Mutating a nanobody against bacterial phosphoglycolate phosphatase

The target is a bacterial phosphoglycolate phosphatase: MTSSAPVRAVLFDLDGTLLDTAPDMIGALNALRDERGLEPLPFADLRPFVSHGSVALVRLGFPDATPSEFETLRQRFLELYGARIAEGTRPFPGTEALLDALEERRIPWGIVTNKPTRLTEALLEALELRHRACSVVCGDTFPERKPHPRPLLHAAAEAGAAPTQCLFVGDAQRDVLAARAAQMRALVARFGYIGPEDRVDSWPAHGWIDSPLDVLGWLDREADDPFLRR

The starting nanobody, numbered sequentially along its chain, is: QVQLVESGGGLVQPGGSLRLSCAASGIIFNGSIKGWYRQAPGKQRELVARSFSVSLINYADSVKGRFTISRDNDKSTVYLQMNSLKPEDTAVYYCNIITLGEYDEDDEDSWGQGTQVTVSS

This is the structural model for those sequences.
Amino acid sequence: MTSSAPVRAVLFDLDGTLLDTAPDMIGALNALRDERGLEPLPFADLRPFVSHGSVALVRLGFPDATPSEFETLRQRFLELYGARIAEGTRPFPGTEALLDALEERRIPWGIVTNKPTRLTEALLEALELRHRACSVVCGDTFPERKPHPRPLLHAAAEAGAAPTQCLFVGDAQRDVLAARAAQMRALVARFGYIGPEDRVDSWPAHGWIDSPLDVLGWLDREADDPFLRR
Amino acid sequence: QVQLVESGGGLVQPGGSLRLSCAASGIIFNGSIKGWYRQAPGKQRELVARSFSVSLINYADSVKGRFTISRDNDKSTVYLQMNSLKPEDTAVYYCNIITLGEYDEDDEDSWGQGTQVTVSS
Repeated sequence: MTSSAPVRAVLFDLDGTLLDTAPDMIGALNALRDERGLEPLPFADLRPFVSHGSVALVRLGFPDATPSEFETLRQRFLELYGARIAEGTRPFPGTEALLDALEERRIPWGIVTNKPTRLTEALLEALELRHRACSVVCGDTFPERKPHPRPLLHAAAEAGAAPTQCLFVGDAQRDVLAARAAQMRALVARFGYIGPEDRVDSWPAHGWIDSPLDVLGWLDREADDPFLRR
Repeated sequence: QVQLVESGGGLVQPGGSLRLSCAASGIIFNGSIKGWYRQAPGKQRELVARSFSVSLINYADSVKGRFTISRDNDKSTVYLQMNSLKPEDTAVYYCNIITLGEYDEDDEDSWGQGTQVTVSS
């Protein structure tokens, strides 16, 4: 007896969906390489790995590091990233207009990210976004993280919306899987940090967007998922 | 339950070739970091090849131009083609697959049991 309802809340992944965090994360890696006398790595080679965080970036940046050297480098990366948390990070084009439109319609919006709380809070405060979000659920808020549905279900409750009234937008397979497990509609942000091995068309999403503003076309739309119809 | 099953090792003459395989099960293979390491008697384990993607691969200097890492995502299998083998390539070779988490220390670093490669002089 589940029916599609108009969207009453929108939940976002952070990196590669709401915010383009690659300039500062890649900048921090290349600053670390400079501290060690190494040439910078090309931005384009690193961009697909930004959503994987410090482990992937430091492994890519220092492939010959021993286990003890790796941990030292990773901690230094986090210091460098924290010191530049929002120097180049900006919302993707169209995001500010989207958030304004959601707020005009009185549709609450929130964030569900696997990014740690300390980094997420610093970033959102620096961009003056923290006070606008109805919920901010981070990678360490619960023992479970995406693709587990708990973070999304918590954010929906804070938004005052049933899961079937929520739209989750993300750039990774884990986002789609989390939304499906939470019984939410899922949109894939194709402008995010999608790598060459991602088979995006095979993900069980409800749709794809090429710009943040494309979300607006989904707000009044009945779900096309045959499983949820009548 | 994660299993990494290596095969293809053995005894070979200098200048010969071997192809190692590592079949993975119980693990997220697509989007993982695939690697081969080796350990010679009395030495520390060392990186041989690591693949972040089909186009982003690192090789140890000692094997560049001779070894090639590749994968078949449909079979969840990573390969190491070893050509122009030398006595100093003699070692136990280990498959390594790292399933990345976001941002914290909880990556899942999985290792095979190792396969012996012996290049007789």

All structures and binding effects here are computed estimates that experiments would have to confirm.

The first design mutates the binder's Ile33 to Ser in CDR1 and Ile98 to Glu in CDR3, and it is predicted to weaken binding. Ile33 originally rests against the target's Arg59, which Ile98 only grazes. The mutant has no reliable pose, so although losing hydrophobic side chains may be the problem, neither mutation can be singled out. The starting sequence remains the incumbent, the best design so far.

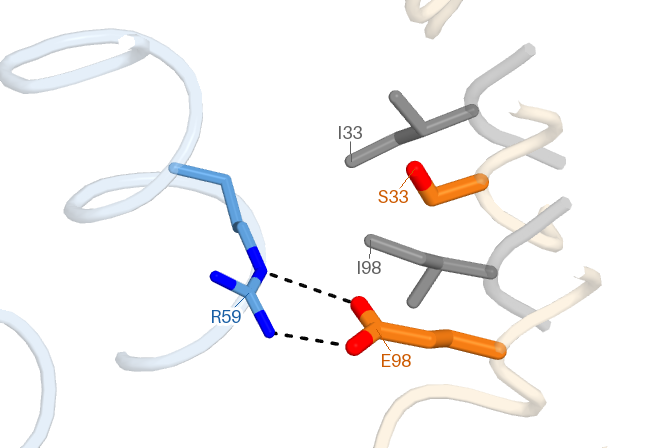
Ile33 to Ser and Ile98 to Glu near the target's Arg59, with old side chains gray, new ones orange and target residues blue. The close-ups each come from a single predicted structure, whose polar contacts are dashed; only those that persist from model to model count as bonds in the text.

Gly31 to Tyr with Ser32 to Asn, both in CDR1, is favored by the calculation. Neither original residue holds a steady contact, and Asn32 makes none either. Tyr31, however, lies against the target's Phe49 and His52 and hydrogen bonds to its Asp198. That makes the tyrosine the likelier contributor, though this pair cannot prove it. Both mutations enter the incumbent.

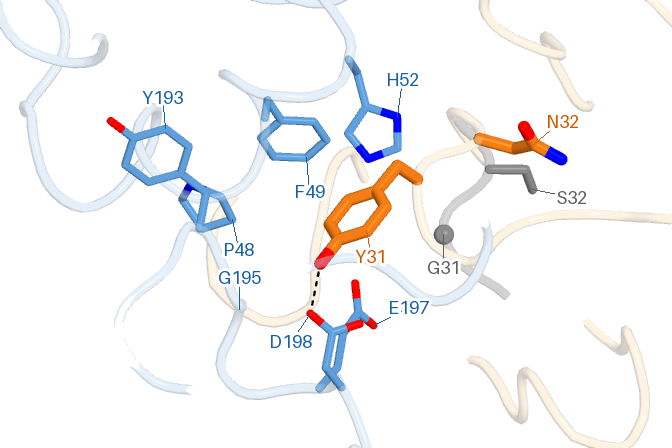
Gly31 to Tyr and Ser32 to Asn, with target residues including Phe49, His52 and Asp198.

Changing CDR1's Asn30 to Ser leaves predicted binding about the same. The asparagine only brushes the target's Glu197 and Asp198, and the serine has no steady partner, so there seems little to lose. The incumbent keeps Asn30.

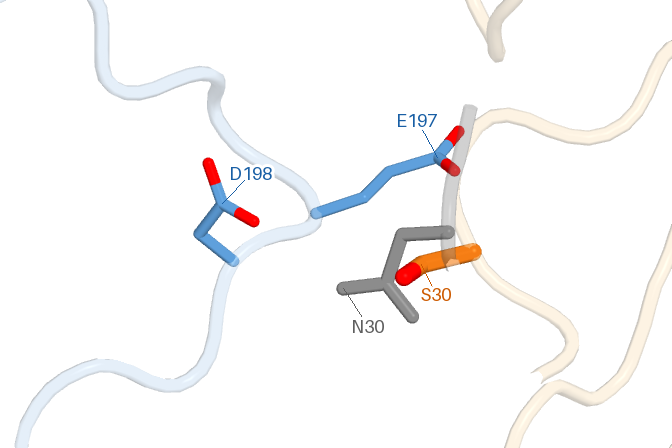
Asn30 to Ser beside the target's Glu197 and Asp198.

The calculation disfavors Gly101 to Leu in CDR3. The glycine sits just within reach of the target's His52, Val55 and Ala56, whereas the leucine merely skims its Arg145. The larger side chain buys no real packing and may disturb a loop shape that glycine's flexibility permits. Gly101 stays.

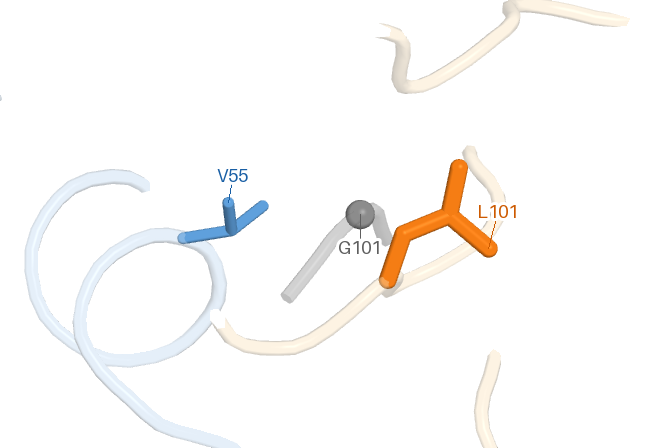
Gly101 to Leu near the target's Val55.

Combining Ser53 to Trp in CDR2 with Tyr103 to His in CDR3 is predicted to weaken binding greatly. In the incumbent, Ser53 touches the target's Phe49, and Tyr103 nestles against its Gly53, Asn114, Lys115 and Pro116. The mutant cannot be placed with confidence. Crowding by tryptophan and lost tyrosine packing are both plausible causes, and both mutations are dropped.

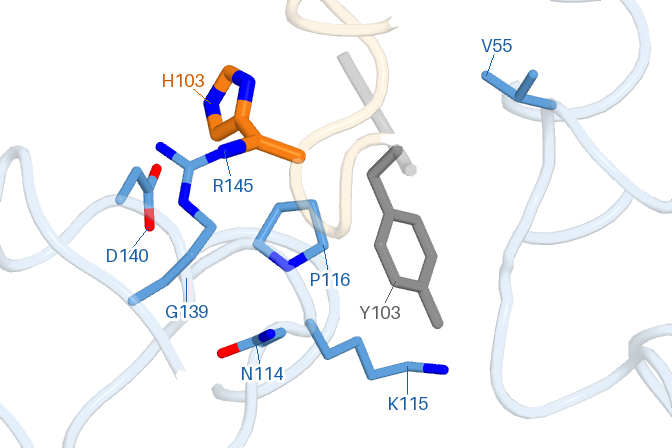
Tyr103 to His, with target residues including Asn114, Lys115 and Pro116.

Phe52 to Leu in CDR2 is predicted to strengthen binding by a large margin. Phenylalanine contacts the target's Leu60 and Pro63, while leucine keeps only Pro63, so the local contacts do not explain the gain. Elsewhere, the binder's Tyr31 reaches the target's Pro48, and its Asn30 hydrogen bonds to the backbone of target Glu197. Perhaps the smaller side chain lets the nanobody settle better. This design becomes the incumbent.

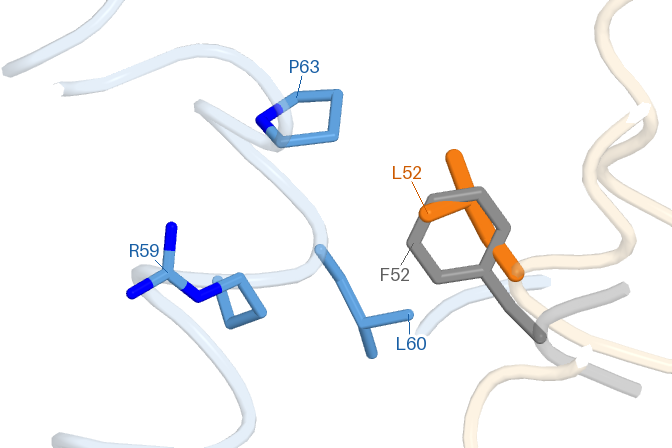
Phe52 to Leu beside the target's Arg59, Leu60 and Pro63.

Tyr31 to Ile is disfavored by the calculation. The tyrosine now packs against the target's Pro48, Phe49, His52 and Asp198, and hydrogen bonds to Asp198 and the Gly195 backbone. Isoleucine retains only Phe49 and His52, and the binder's Asn30 and Asn73 also lose their hydrogen bonds to target Glu197. Hydrophobic bulk alone appears insufficient at a site that offers both ring surfaces and polar partners. Tyr31 is retained.

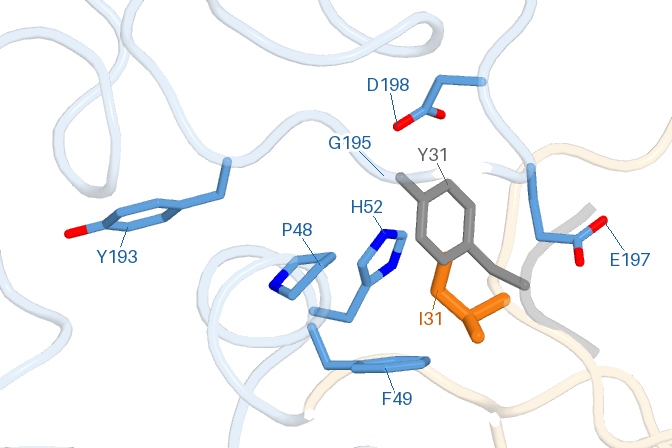
Tyr31 to Ile, with target residues including Pro48, Phe49, His52, Gly195 and Asp198.

Asn30 to Ser, tried on the Leu52 incumbent, is neither favored nor disfavored. The serine gives up the hydrogen bond to the backbone of the target's Glu197, while the binder's framework Arg71 gains packing on that residue. Either the bond is worth little or the new contact offsets it. The incumbent is unchanged.

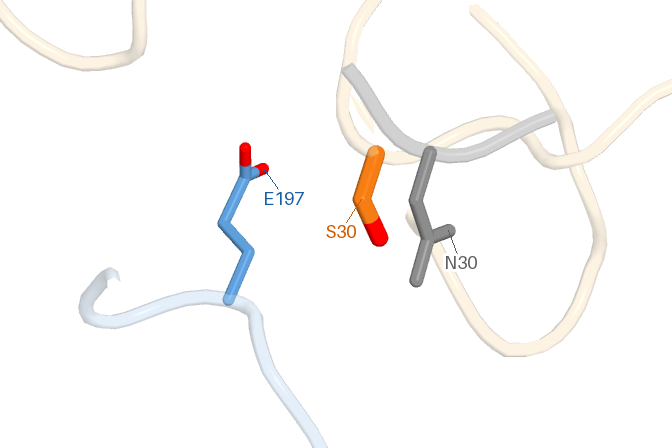
Asn30 to Ser next to the target's Glu197.

With Asp107 to Glu in CDR3, predicted binding hardly moves. Both acids form a salt bridge with the target's Arg59, and the longer glutamate adds packing against Arg59 and Val55 of the target. Charge seems to matter more here than length. Asp107 is kept.

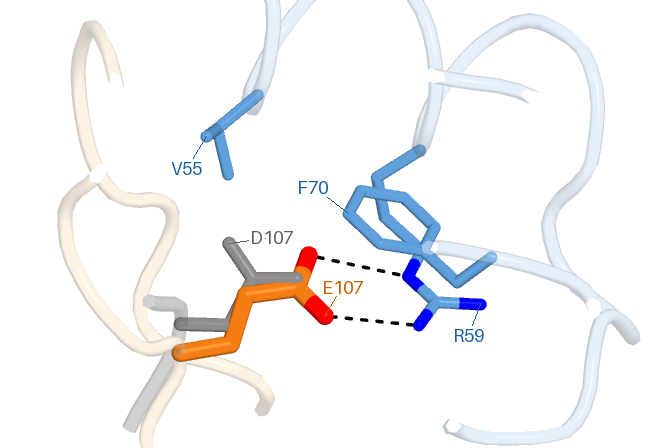
Asp107 to Glu with the target's Val55, Arg59 and Phe70.

Leu52 to Ile together with Tyr103 to Glu is strongly disfavored by the calculation. Ile52 contacts the target's Leu60 instead of Pro63. Glu103 preserves the backbone hydrogen bond with target His52 and the packing on Asn114, but loses the tyrosine's hydrogen bond to the target's Asp15 and its packing on His52, Gly53, Lys115 and Pro116. Removing the ring looks costly, but the isoleucine may share the blame. Neither mutation is carried forward.

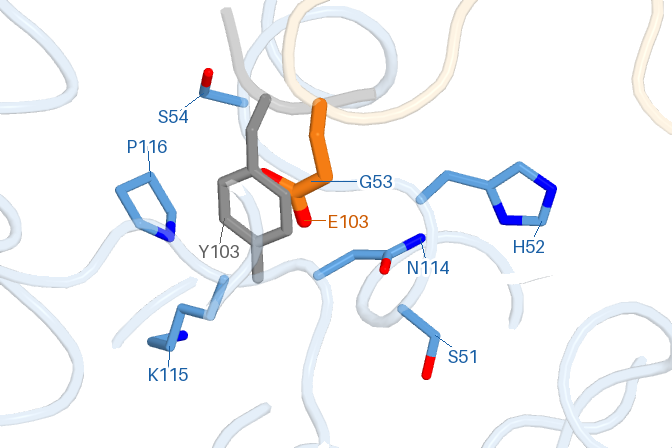
Tyr103 to Glu, with target residues including His52, Gly53, Asn114, Lys115 and Pro116.

The calculation favors Ser53 to Thr. Serine contacts only the target's Phe49, and threonine keeps that contact while also packing against and hydrogen bonding to the target's Asp45. Nearby, the binder's Leu56 picks up target Leu41 and Pro42. A hydroxyl with an added methyl group plausibly suits this partly acidic, partly aromatic surface, even though the binder's Glu102 and Tyr103 give up some contacts. Thr53 joins the incumbent.

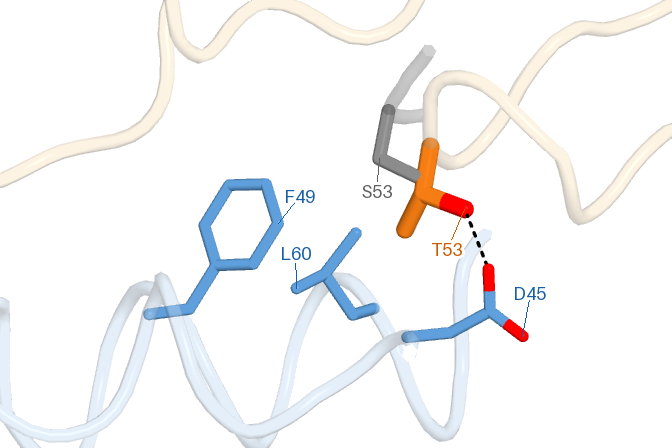
Ser53 to Thr beside the target's Asp45, Phe49 and Leu60.

Shortening CDR3's Leu100 to Val is predicted to weaken binding sharply. Leucine spans the target's Phe49, Ala56, Arg59 and Leu60. Valine touches Val55, Ala56 and Arg59 but no longer reaches Phe49 or Leu60. The binder's Tyr31 also shifts toward target Ala56 and Leu60, abandoning Pro48 and Asp198. Leucine's length probably both fills this hydrophobic patch and keeps the tyrosine in position, and Leu100 stays.

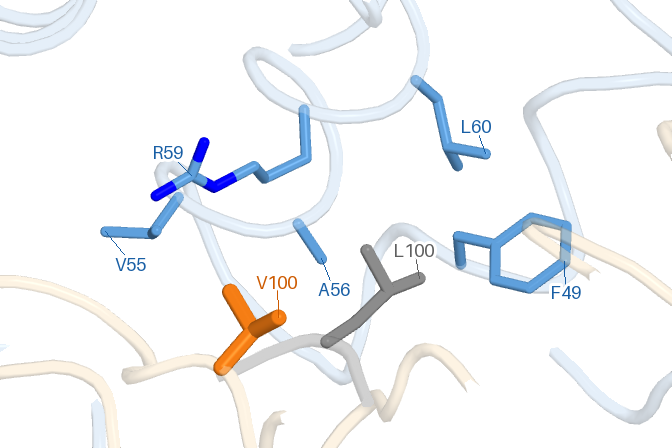
Leu100 to Val among the target's Phe49, Val55, Ala56, Arg59 and Leu60.

Glu102 to Gly in CDR3 makes little difference to predicted binding. Glutamate leans on the target's His52 and forms a salt bridge with its Arg174, whereas glycine only grazes His52. The binder's Tyr103 regains target Pro116, which may compensate, or the salt bridge may simply contribute little. The incumbent keeps Glu102.

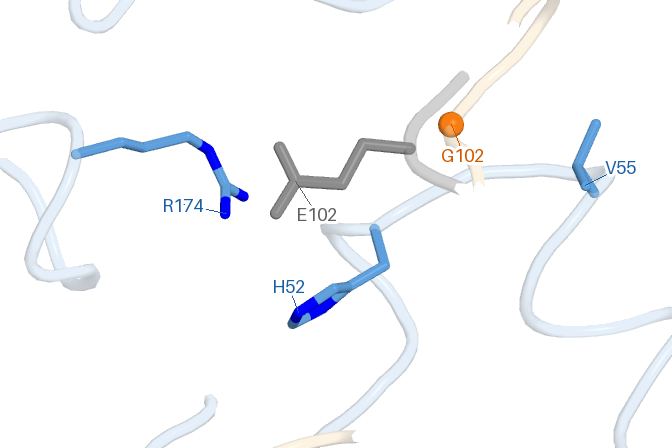
Glu102 to Gly with the target's His52, Val55 and Arg174.

On the Thr53 incumbent, Asn30 to Ser is again neutral in the calculation. Here asparagine lightly touches the target's Glu197 and Asp198. Serine packs against Glu197, while the binder's Arg71 loses its packing there. These exchanges seem to cancel, and Asn30 remains.

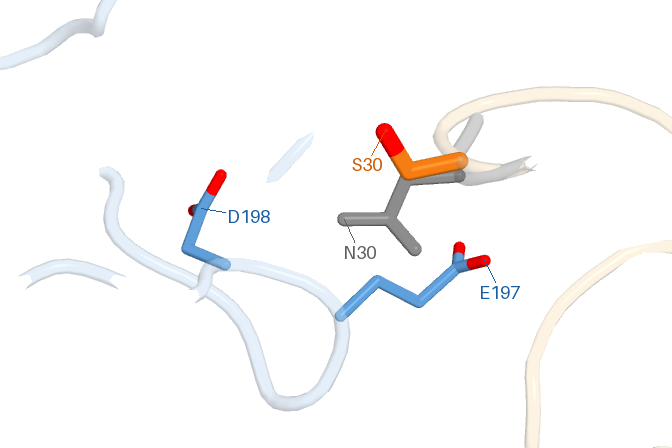
Asn30 to Ser with the target's Glu197 and Asp198.

Mutating Asp107 to Val is predicted to weaken binding. Aspartate both packs against the target's Arg59 and forms a salt bridge with it, while valine does neither and only brushes target Val55. Since glutamate is tolerated here, the likeliest cause is the missing negative charge. Valine is not adopted.

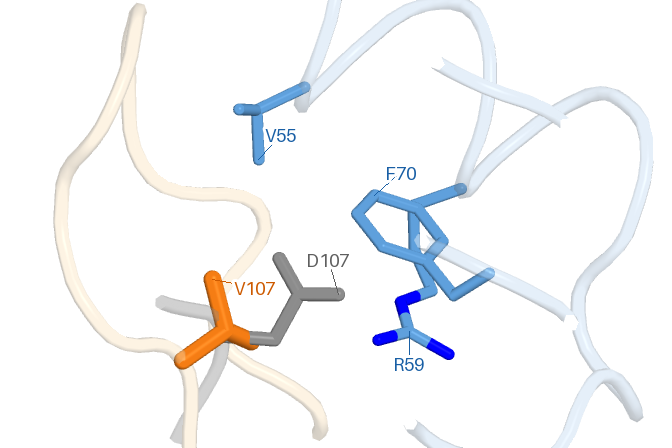
Asp107 to Val near the target's Val55, Arg59 and Phe70.

Arg50 to Leu in CDR2 is heavily disfavored by the calculation. Arginine lies along the target's Pro63 and forms a salt bridge with its Asp64. Leucine, shorter and uncharged, loses the bridge and scarcely reaches the proline. Added contacts from the binder's Glu102 and Tyr103 do not make up the difference, suggesting that this spot needs arginine's reach and charge. Arg50 is retained.

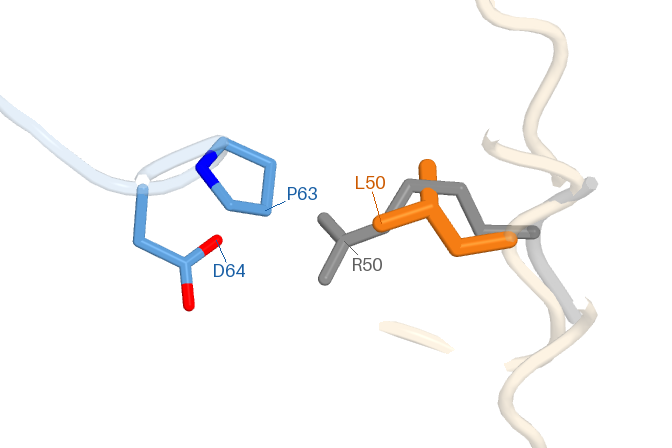
Arg50 to Leu beside the target's Pro63 and Asp64.

Leu56 to Ile in CDR2, paired with Tyr103 to Arg, is predicted to weaken binding. Ile56 keeps the target's Asp45 but loses its Leu41 and Pro42. Tyr103 hydrogen bonds to the backbone of target Ser51 and His52 and rests on Gly53 and Asn114. Arg103 instead bonds to the backbone of target Pro143 and sits against the like-charged Arg145, which loses its salt bridge with the binder's Asp104. Repulsion and lost leucine packing could both contribute, and neither mutation is kept.

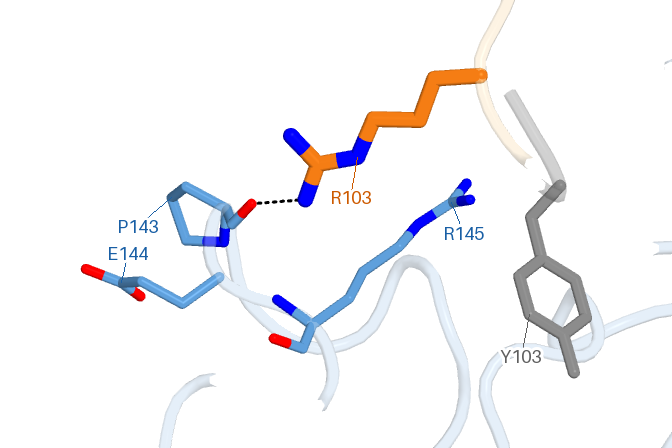
Tyr103 to Arg, with the old binder laid onto the new pose, near the target's Pro143, Glu144 and Arg145.

The best design overall carries Gly31 to Tyr, Ser32 to Asn, Phe52 to Leu and Ser53 to Thr. It has a confidently modelled interface and is predicted to bind much more strongly than the starting nanobody.

Its sequence is: QVQLVESGGGLVQPGGSLRLSCAASGIIFNYNIKGWYRQAPGKQRELVARSLTVSLINYADSVKGRFTISRDNDKSTVYLQMNSLKPEDTAVYYCNIITLGEYDEDDEDSWGQGTQVTVSS

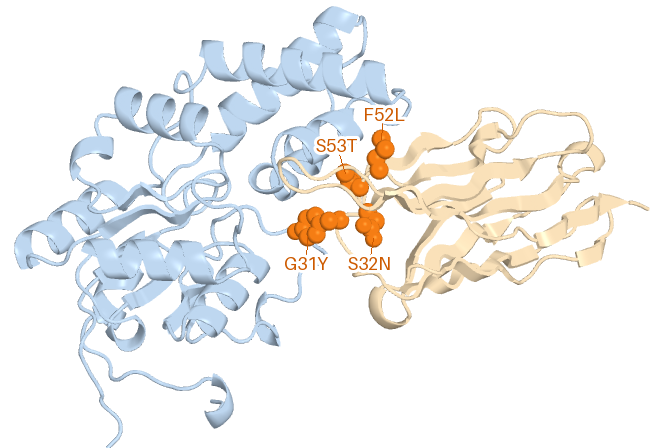
The final complex, with the target pale blue, the binder pale orange and side chains that differ from the start as orange spheres.

Against this target, the predictions favor well-fitted side chains around its Phe49 and Leu60. On the binder, that means leucine rather than valine at 100, leucine rather than phenylalanine at 52, a threonine at 53 that also bonds to target Asp45, and a tyrosine at 31 that spans target Phe49, His52 and Asp198.

They also favor particular charge pairs, namely the binder's Arg50 opposite target Asp64, and aspartate or glutamate at 107 opposite target Arg59. The salt bridge from the binder's Glu102 appears dispensable, and position 30 accepts asparagine or serine. Binder Arg71, Asp74 and Asp104 pair with target Glu197, Arg199 and Arg145 respectively, but their importance is untested.

The calculation argues against hydrophobic replacements at binder positions 50 and 107, and against leucine in place of Gly101. Keeping Tyr103 is also prudent, since every design that replaces it is disfavored, although each carries a second mutation that could be responsible.